Student: The target is a cyclic nucleotide-binding domain-containing protein from a Xanthomonadales bacterium: MPYAPIDILKFLDGSHGFVRYSKGKEIFREGEPGDRMFVIVEGEVRLSINGQQLAVEYPGGIVGEMSLIEQADRSATASALTNCVLAPLDLAGFKNLVAREPQFAIQVMQVLSRRLRMANEVLNLY

The starting antibody Fv, with its heavy chain (HC) and light chain (LC) each numbered sequentially, is: VH: QVQLQQPGAEVVKPGASVRLSCKASGYIFTYYVMNWVKQRPGQGLEWIGNIFPGRSYTNHNEKFKSKATLTADTSSSTAYMQLSSLTSDDSAVYYCARDLYGQLVFEYWGQGTTLTVSS VL: DVQMTQSPASLSVSVGETVTITCRASENIDNNLAWYQQKQGKSPQLLVYAASKLIAGVPSRFSGSGSGTQYSLKINSLQSEDFGSYYCQHTYDYPFTFGSGTKLEIK

Folding the sequences together gives this model.
Amino acid sequence: MPYAPIDILKFLDGSHGFVRYSKGKEIFREGEPGDRMFVIVEGEVRLSINGQQLAVEYPGGIVGEMSLIEQADRSATASALTNCVLAPLDLAGFKNLVAREPQFAIQVMQVLSRRLRMANEVLNLY
Amino acid sequence: QVQLQQPGAEVVKPGASVRLSCKASGYIFTYYVMNWVKQRPGQGLEWIGNIFPGRSYTNHNEKFKSKATLTADTSSSTAYMQLSSLTSDDSAVYYCARDLYGQLVFEYWGQGTTLTVSS
Amino acid sequence: DVQMTQSPASLSVSVGETVTITCRASENIDNNLAWYQQKQGKSPQLLVYAASKLIAGVPSRFSGSGSGTQYSLKINSLQSEDFGSYYCQHTYDYPFTFGSGTKLEIK
Repeated sequence: MPYAPIDILKFLDGSHGFVRYSKGKEIFREGEPGDRMFVIVEGEVRLSINGQQLAVEYPGGIVGEMSLIEQADRSATASALTNCVLAPLDLAGFKNLVAREPQFAIQVMQVLSRRLRMANEVLNLY
Repeated sequence: QVQLQQPGAEVVKPGASVRLSCKASGYIFTYYVMNWVKQRPGQGLEWIGNIFPGRSYTNHNEKFKSKATLTADTSSSTAYMQLSSLTSDDSAVYYCARDLYGQLVFEYWGQGTTLTVSS
Repeated sequence: DVQMTQSPASLSVSVGETVTITCRASENIDNNLAWYQQKQGKSPQLLVYAASKLIAGVPSRFSGSGSGTQYSLKINSLQSEDFGSYYCQHTYDYPFTFGSGTKLEIK
């Protein structure tokens, strides 16, 4: 039996913790410290390095995860391409959600795996 | 290899609706954005809108927001565009086009469906 | 909406000549500019993205350049297969808009 895709948004509850960014606003900047990732609930987020677009992420996508996972400065600038609703998740929140819903961790890994496959396609690293 | 398969032609009457299809193969359908583009004979290209099939998330050119409804069926890897209240101005070639990862530009194109709205 | 002004509308040129097609955006688009080729009766094909990055398999006689609001596609030493229509497109902001096109014809 093939496995159904896992929807990361299903593990987010309530709008209480959601943060809104108006179109054009910067969410975080390359080189800044970062202590949280964001899951995109609504809208689109543009990632760039040195002013050059790296990727656009859609609802169910994640941004800022490298700072959280690697405990390092932001590797890219994130900005709102449209009006956005984001769910912030610091390390403690990430761990709590994984503990309650282990499938959330699998979902995050699937998002990252998809991104890696797509990046390899662009670089012709087949 | 990536392929986007569209019917070659559709003929419909004014006032009717039509649903155009775009069947995708050779890639994971829910990983990419599908765009729709209109081209009238001897004229340029107009972006209609797009859909991210994994989330049924859409964007429209405001010009087409009441004209075009974008949907997708992930089980058949098929994107759809329904055009309503057809007039002769809707006669055109309609393309589906898949994005290049993360760049929003259109890397793969279907062959286009020629829509003729005729009384 | 960002408007794209493409020129010229048409060119009649010979094989071996060098051609430059230009697009001006009504506002800064931060190099979010693509070029497409459409041969008669065919769907468009992507040539250049990010203003200057060639798609794999596109001949090196094609080059894109520009920044801000001004962008160009240059075709050196035209070949018979290069004739057709060319369109620029921005993807900086919704809606994505195309230039009006340039028809490149054999002289």

Tutor: Every structure and every change in binding here is a prediction, with nothing measured.

Student: HC Q103, in CDR-H3, hydrogen-bonds to the backbone of target L54. What does Q103→F do?

Tutor: It is predicted to be damaging, so the starting design remains the parent. The ring packs against target Q53 but cannot make the hydrogen bond, and packing probably doesn't repay that loss.

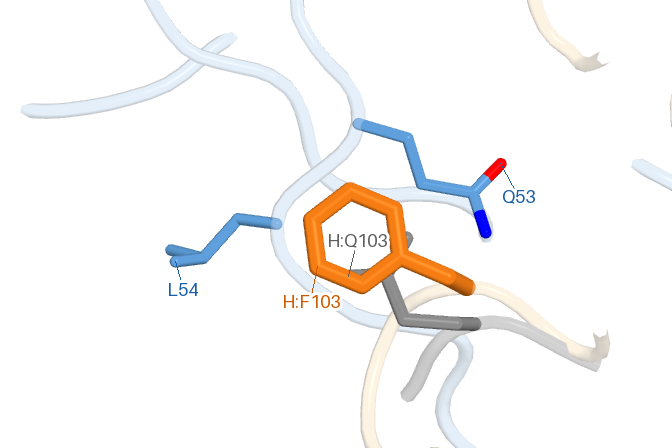
HC Q103→F beside target Q53 and L54, with the old side chain gray, the new one orange and target residues blue. Here and below, any dashes link polar atoms that lie close in one sampled model; the description keeps to bonds found in a majority of the models.

Student: LC K53, in CDR-L2, has no consistent contact with the target. How about K53→M?

Tutor: Predicted affinity is about the same, and the parent stays. Methionine finds no steady partner either, so the charge here seems to matter little.

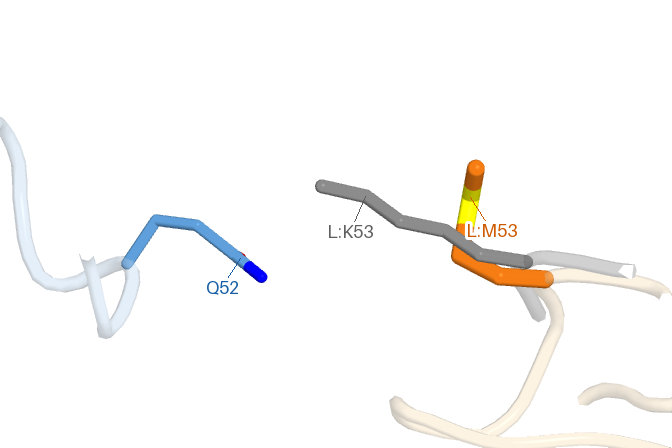
LC K53→M, with target Q52.

Student: LC A56, in the same loop, also makes no steady contact. And A56→S?

Tutor: That is computed to be neutral and isn't kept. The added hydroxyl has no target residue within reach.

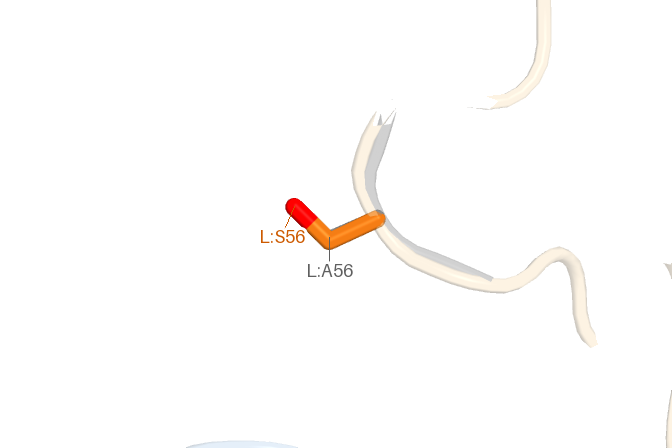
LC A56→S, with the old binder laid onto the new pose and no target residue near enough to draw.

Student: Take HC L100→Y/G102→D/L104→Q, in CDR-H3. L100 has no regular partner, the G102 backbone hydrogen-bonds to target Q53 and V56, and L104 packs against V56.

Tutor: The combination is predicted to be tolerated, with no gain, so the parent is unchanged. The pose shifts, and HC Y100 grazes target E121 and V122. HC D102 keeps the V56 bond and forms a salt bridge with target R114, but loses the Q53 bond and approaches negatively charged target E57. HC Q104 still packs against V56 and hydrogen-bonds to target E44 and Y58. Gains and costs may cancel.

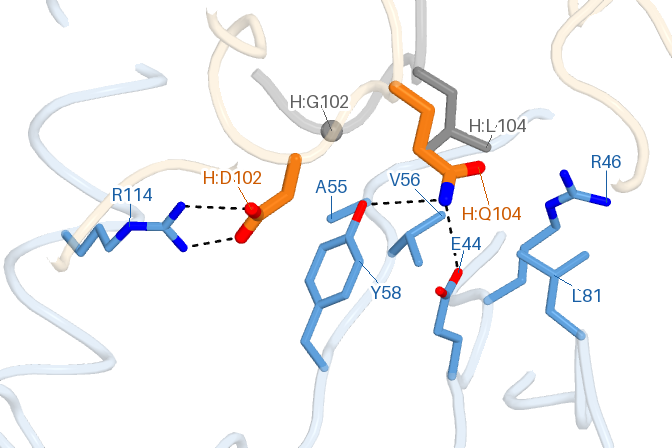
HC G102→D/L104→Q among target E44, V56, Y58 and R114.

Student: LC Y94, in CDR-L3, hydrogen-bonds to target E44 and packs against E44, L81 and T82. What happens with Y94→E?

Tutor: The modelled interface deteriorates, and the mutation is dropped. The glutamate's backbone bonds to target K23, but the ring's packing is gone and a negative charge now sits near E44. Both probably contribute.

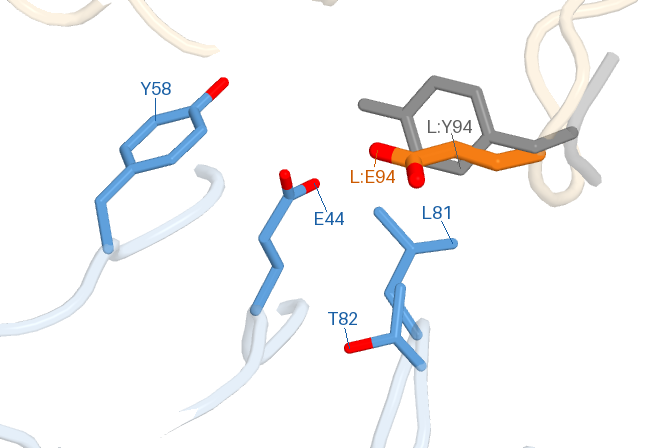
LC Y94→E, with target E44, Y58, L81 and T82.

Student: Now HC Y31→L/N59→D with LC D93→S. Y31 lies against target R114 and M118, N59 hydrogen-bonds to target E44, and D93 forms a salt bridge with target K23.

Tutor: This variant brings a large predicted loss and is set aside. HC L31 keeps both packing partners, but HC D59 puts a like charge beside E44, and LC S93 only brushes K23. Repulsion and the missing salt bridge are plausible causes, though no mutation is isolated.

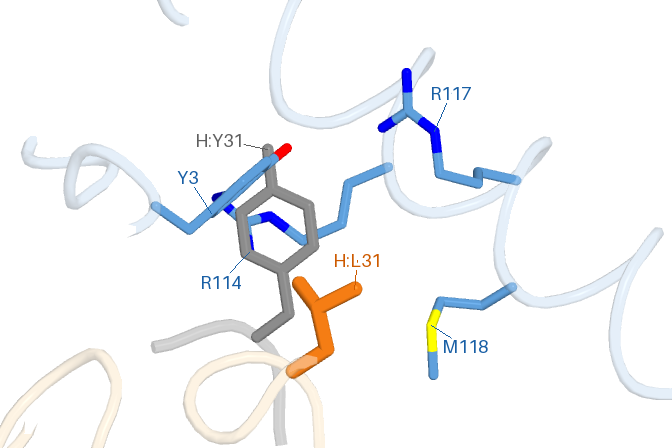
HC Y31→L, with target Y3, R114, R117 and M118.

Student: Back at LC Y94, with its ring against target E44, L81 and T82, what about Y94→V?

Tutor: Predicted affinity decreases sharply, so tyrosine stays. The complex can't be modelled with confidence, leaving no new contacts to read. Since an uncharged replacement also suffers, I infer that the tyrosine's reach and hydrogen bond matter in themselves.

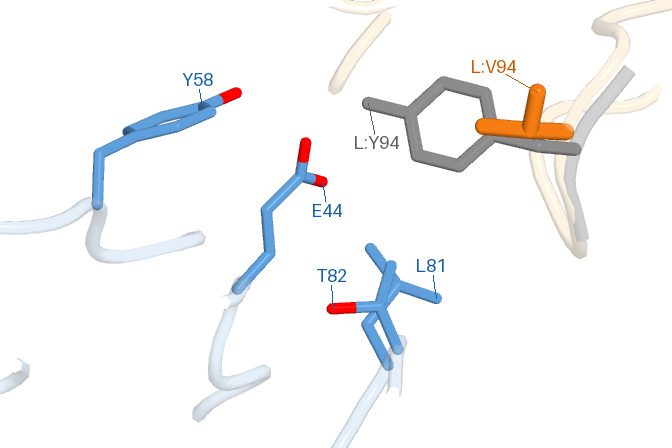
LC Y94→V, with target E44, Y58, L81 and T82.

Student: And HC Q103→Y, replacing the glutamine that bonds to the backbone of target L54?

Tutor: It is computed to be strongly unfavorable, and the parent stands. Tyrosine bonds to the backbone of target Q53 instead. Both aromatics lose the L54 bond and may be too bulky here, but the contacts don't explain why tyrosine fares worse.

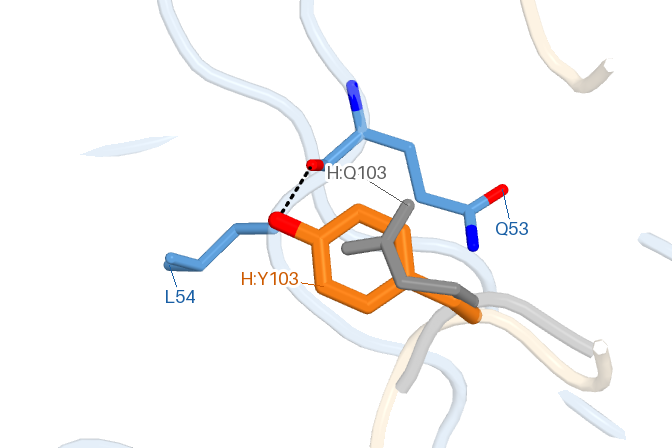
HC Q103→Y, with target Q53 and L54.

Student: HC R55, in CDR-H2, forms a salt bridge with target D7, packs against target P59 and bonds to its backbone. What does R55→D give?

Tutor: A large predicted loss, so arginine remains. No reliable pose emerges. Presumably the short aspartate cannot reproduce the P59 contacts and would repel D7.

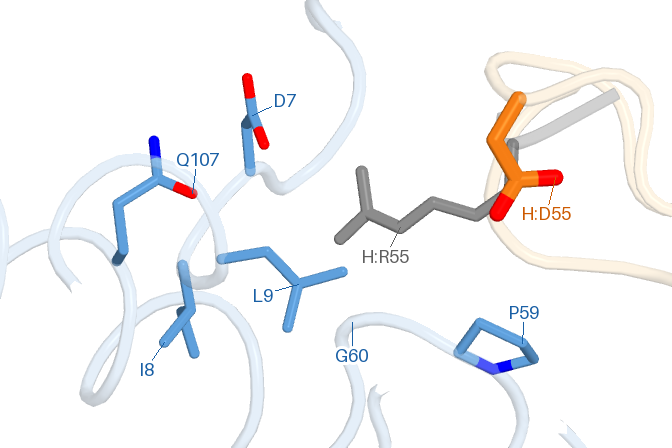
HC R55→D, with target residues including D7, P59 and G60.

Student: What about HC G102→A alone, where the glycine backbone bonds to target Q53 and V56?

Tutor: Predicted affinity decreases, and glycine is retained. The Q53 bond survives, but the backbone pairing with V56 disappears. The methyl may nudge the loop off that target strand. Aspartate kept the pairing in the shifted triple variant, so a side chain doesn't always prevent it.

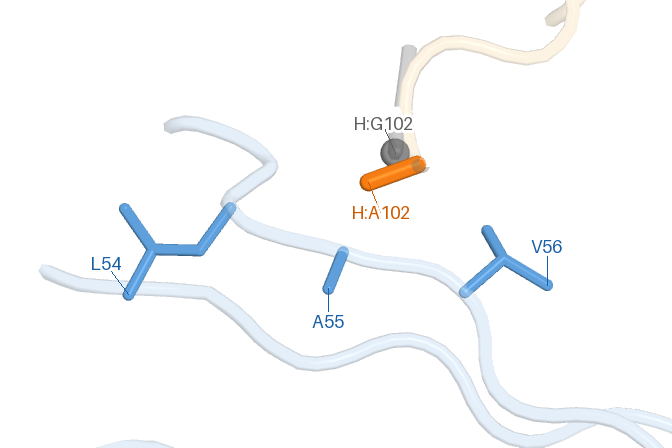
HC G102→A, with target L54, A55 and V56.

Student: HC L104 rests against target V56. How does L104→D fare?

Tutor: It is predicted to be severely damaging and is discarded. The pose is too uncertain to interpret, but burying a short, charged side chain against valine is likely costly. The earlier glutamine was longer and neutral, and kept that packing.

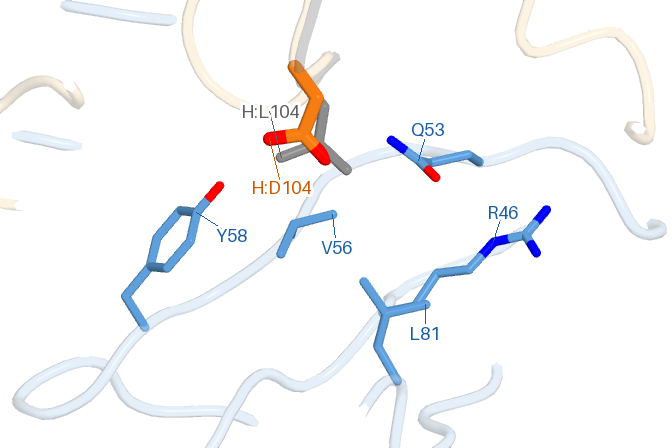
HC L104→D, with target R46, Q53, V56, Y58 and L81.

Student: HC Y31, in CDR-H1, packs against target R114 and M118. What about Y31→D?

Tutor: That is predicted to be advantageous, and this variant becomes the parent. Aspartate keeps both contacts and adds a salt bridge with target R117. With two arginines on this face of the target helix, a negative charge probably suits it better than a ring.

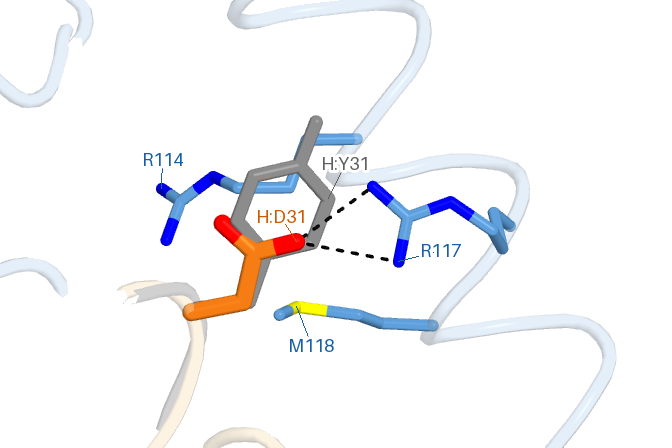
HC Y31→D, with target R114, R117 and M118.

Student: Nearby, HC V33 packs against target Y58. And V33→I?

Tutor: The modelled interface is about as good as before, so valine stays. Isoleucine, though larger, has no steady target contact, which suggests this packing contributes only modestly.

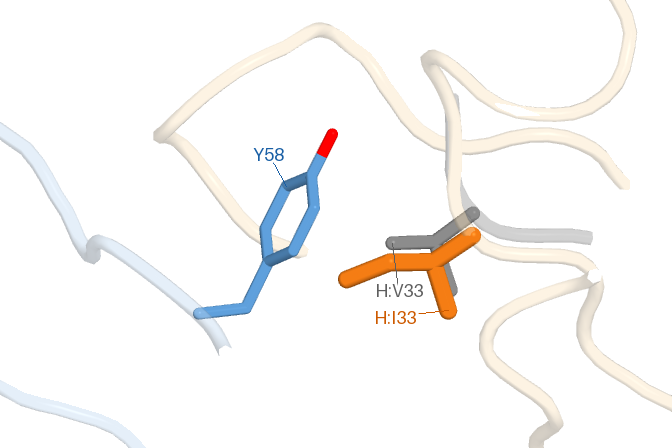
HC V33→I, with target Y58.

Student: Consider HC D31→Y with LC T91→L/D93→G. D31 touches target R114 and M118 and pairs with R117, the T91 backbone bonds to target R46, and D93 pairs with target K23.

Tutor: The modelled interface deteriorates badly, and the parent is kept. There is no trustworthy pose. Two salt-bridging aspartates are removed, and the LC mutations may disturb CDR-L3. Restoring HC Y31 alone would merely recreate the starting design, so the LC pair probably adds harm, though I can't separate its members.

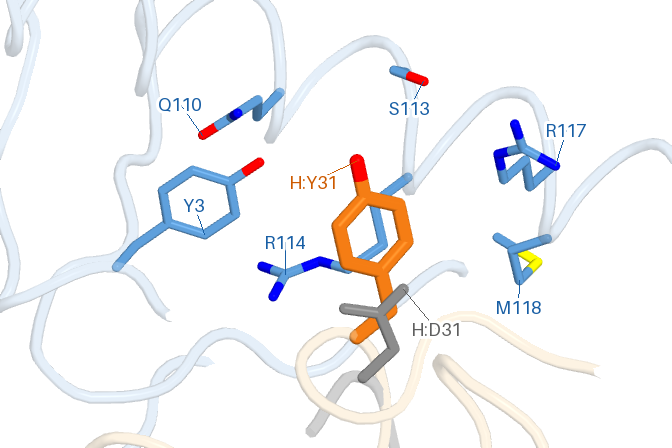
HC D31→Y, with target residues including R114, R117 and M118.

Student: LC N32, in CDR-L1, only grazes target R46 and Q53. What does N32→L do?

Tutor: It gives a predicted gain and joins HC D31 in the new parent. Leucine packs against Q53. A nonpolar side chain can cover the methylenes of a glutamine, which likely offers more than a loosely engaged amide did.

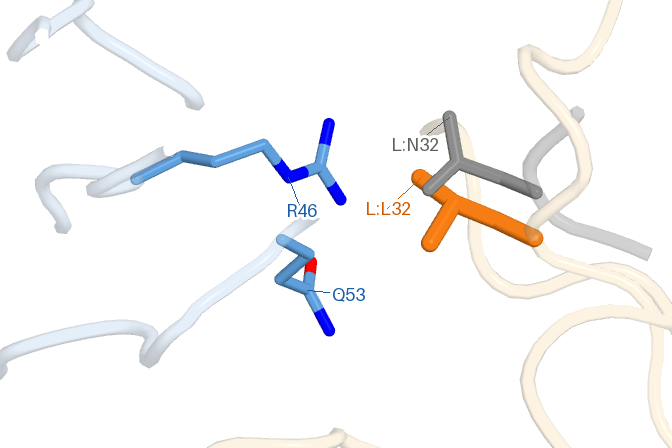
LC N32→L, with target R46 and Q53.

Student: What about HC F52→Y with LC Y49→W/I55→A? F52, in CDR-H2, packs against target E44 and Y58. Neither framework Y49 nor I55, in CDR-L2, has a steady target contact.

Tutor: Predicted affinity hardly moves, so none is adopted here. HC Y52 keeps the packing and adds a hydrogen bond to E44, LC W49 reaches target V122, and LC A55 has no partner. Meanwhile, a salt bridge that the parent's HC D31 makes with target R114 is lost, perhaps offsetting the additions.

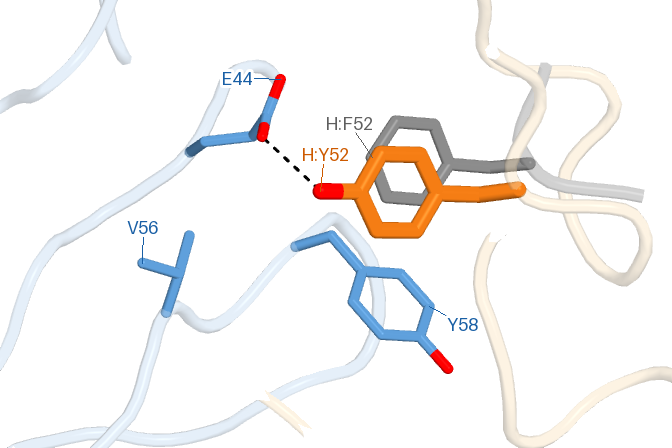
HC F52→Y, with target E44, V56 and Y58.

Student: And HC F52→Y/G54→A with LC I55→A? F52 again starts against target E44 and Y58, while G54 and I55 have no regular partners.

Tutor: This set is computed to be favorable, and all three are carried forward. HC Y52 packs only against Y58, and neither alanine makes steady contact. Elsewhere, HC D31 regains its bridge to target R117, and HC Y101 gains packing against target A119 and V122. The bonds from HC G102 to target V56 and HC Q103 to target L54 are lost.

The mutated residues' own contacts don't explain the gain. HC A54 might steady CDR-H2, but this variant also lacks the previous one's LC W49, so no single mutation earns the credit.

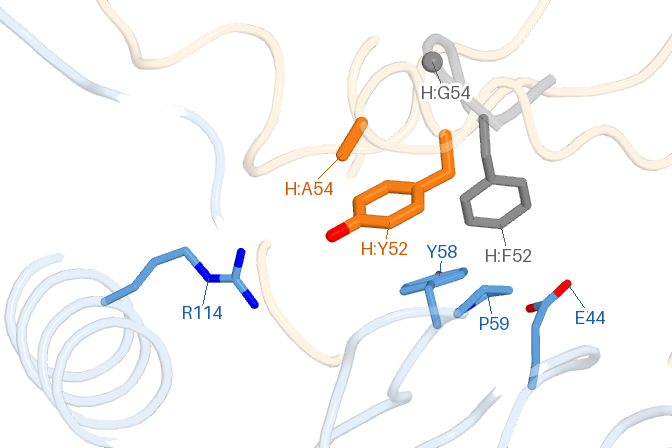
HC F52→Y/G54→A, with target E44, Y58, P59 and R114.

Student: Which design is best overall?

Tutor: That last variant, which shows a large predicted gain over the start and a confidently modelled interface. It carries HC Y31→D/F52→Y/G54→A and LC N32→L/I55→A: VH: QVQLQQPGAEVVKPGASVRLSCKASGYIFTDYVMNWVKQRPGQGLEWIGNIYPARSYTNHNEKFKSKATLTADTSSSTAYMQLSSLTSDDSAVYYCARDLYGQLVFEYWGQGTTLTVSS VL: DVQMTQSPASLSVSVGETVTITCRASENIDNLLAWYQQKQGKSPQLLVYAASKLAAGVPSRFSGSGSGTQYSLKINSLQSEDFGSYYCQHTYDYPFTFGSGTKLEIK

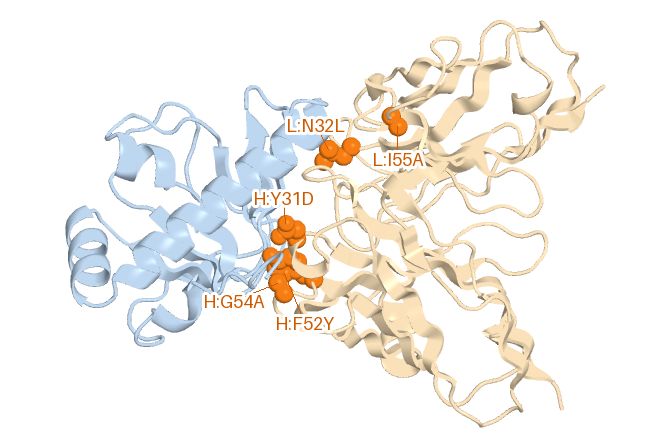
The final complex, with the target pale blue, the binder pale orange and side chains that differ from the start as orange spheres.

Student: So what does this target want from a binder?

Tutor: The predictions favor matching its charges locally. HC 31 benefits from an aspartate, which finally bridges both target R114 and R117, while HC 55 favors arginine opposite target D7. The aspartate at LC 93, facing target K23, looks worth keeping, although it is only ever replaced alongside other mutations.

Around target E44 and Y58, they favor aromatics and neutral hydrogen-bond donors. LC Y94 has the clearest support, with HC Y52, Y57 and N59 completing that patch. HC Y32 and Y101 cover the target helix around M118, but neither is varied.

Along the target strand from Q53 to V56, the models prefer leucine at LC 32, glycine at HC 102, glutamine at HC 103 and an uncharged side chain such as leucine at HC 104. The exact hydrogen bonds there can shift, since the best design gives up two.

The predictions argue against acidic residues facing target D7, E44 or V56, aromatics at HC 103, and shrinking LC Y94. Single mutations at LC 53 and 56, which lack steady target contacts, offer no predicted benefit.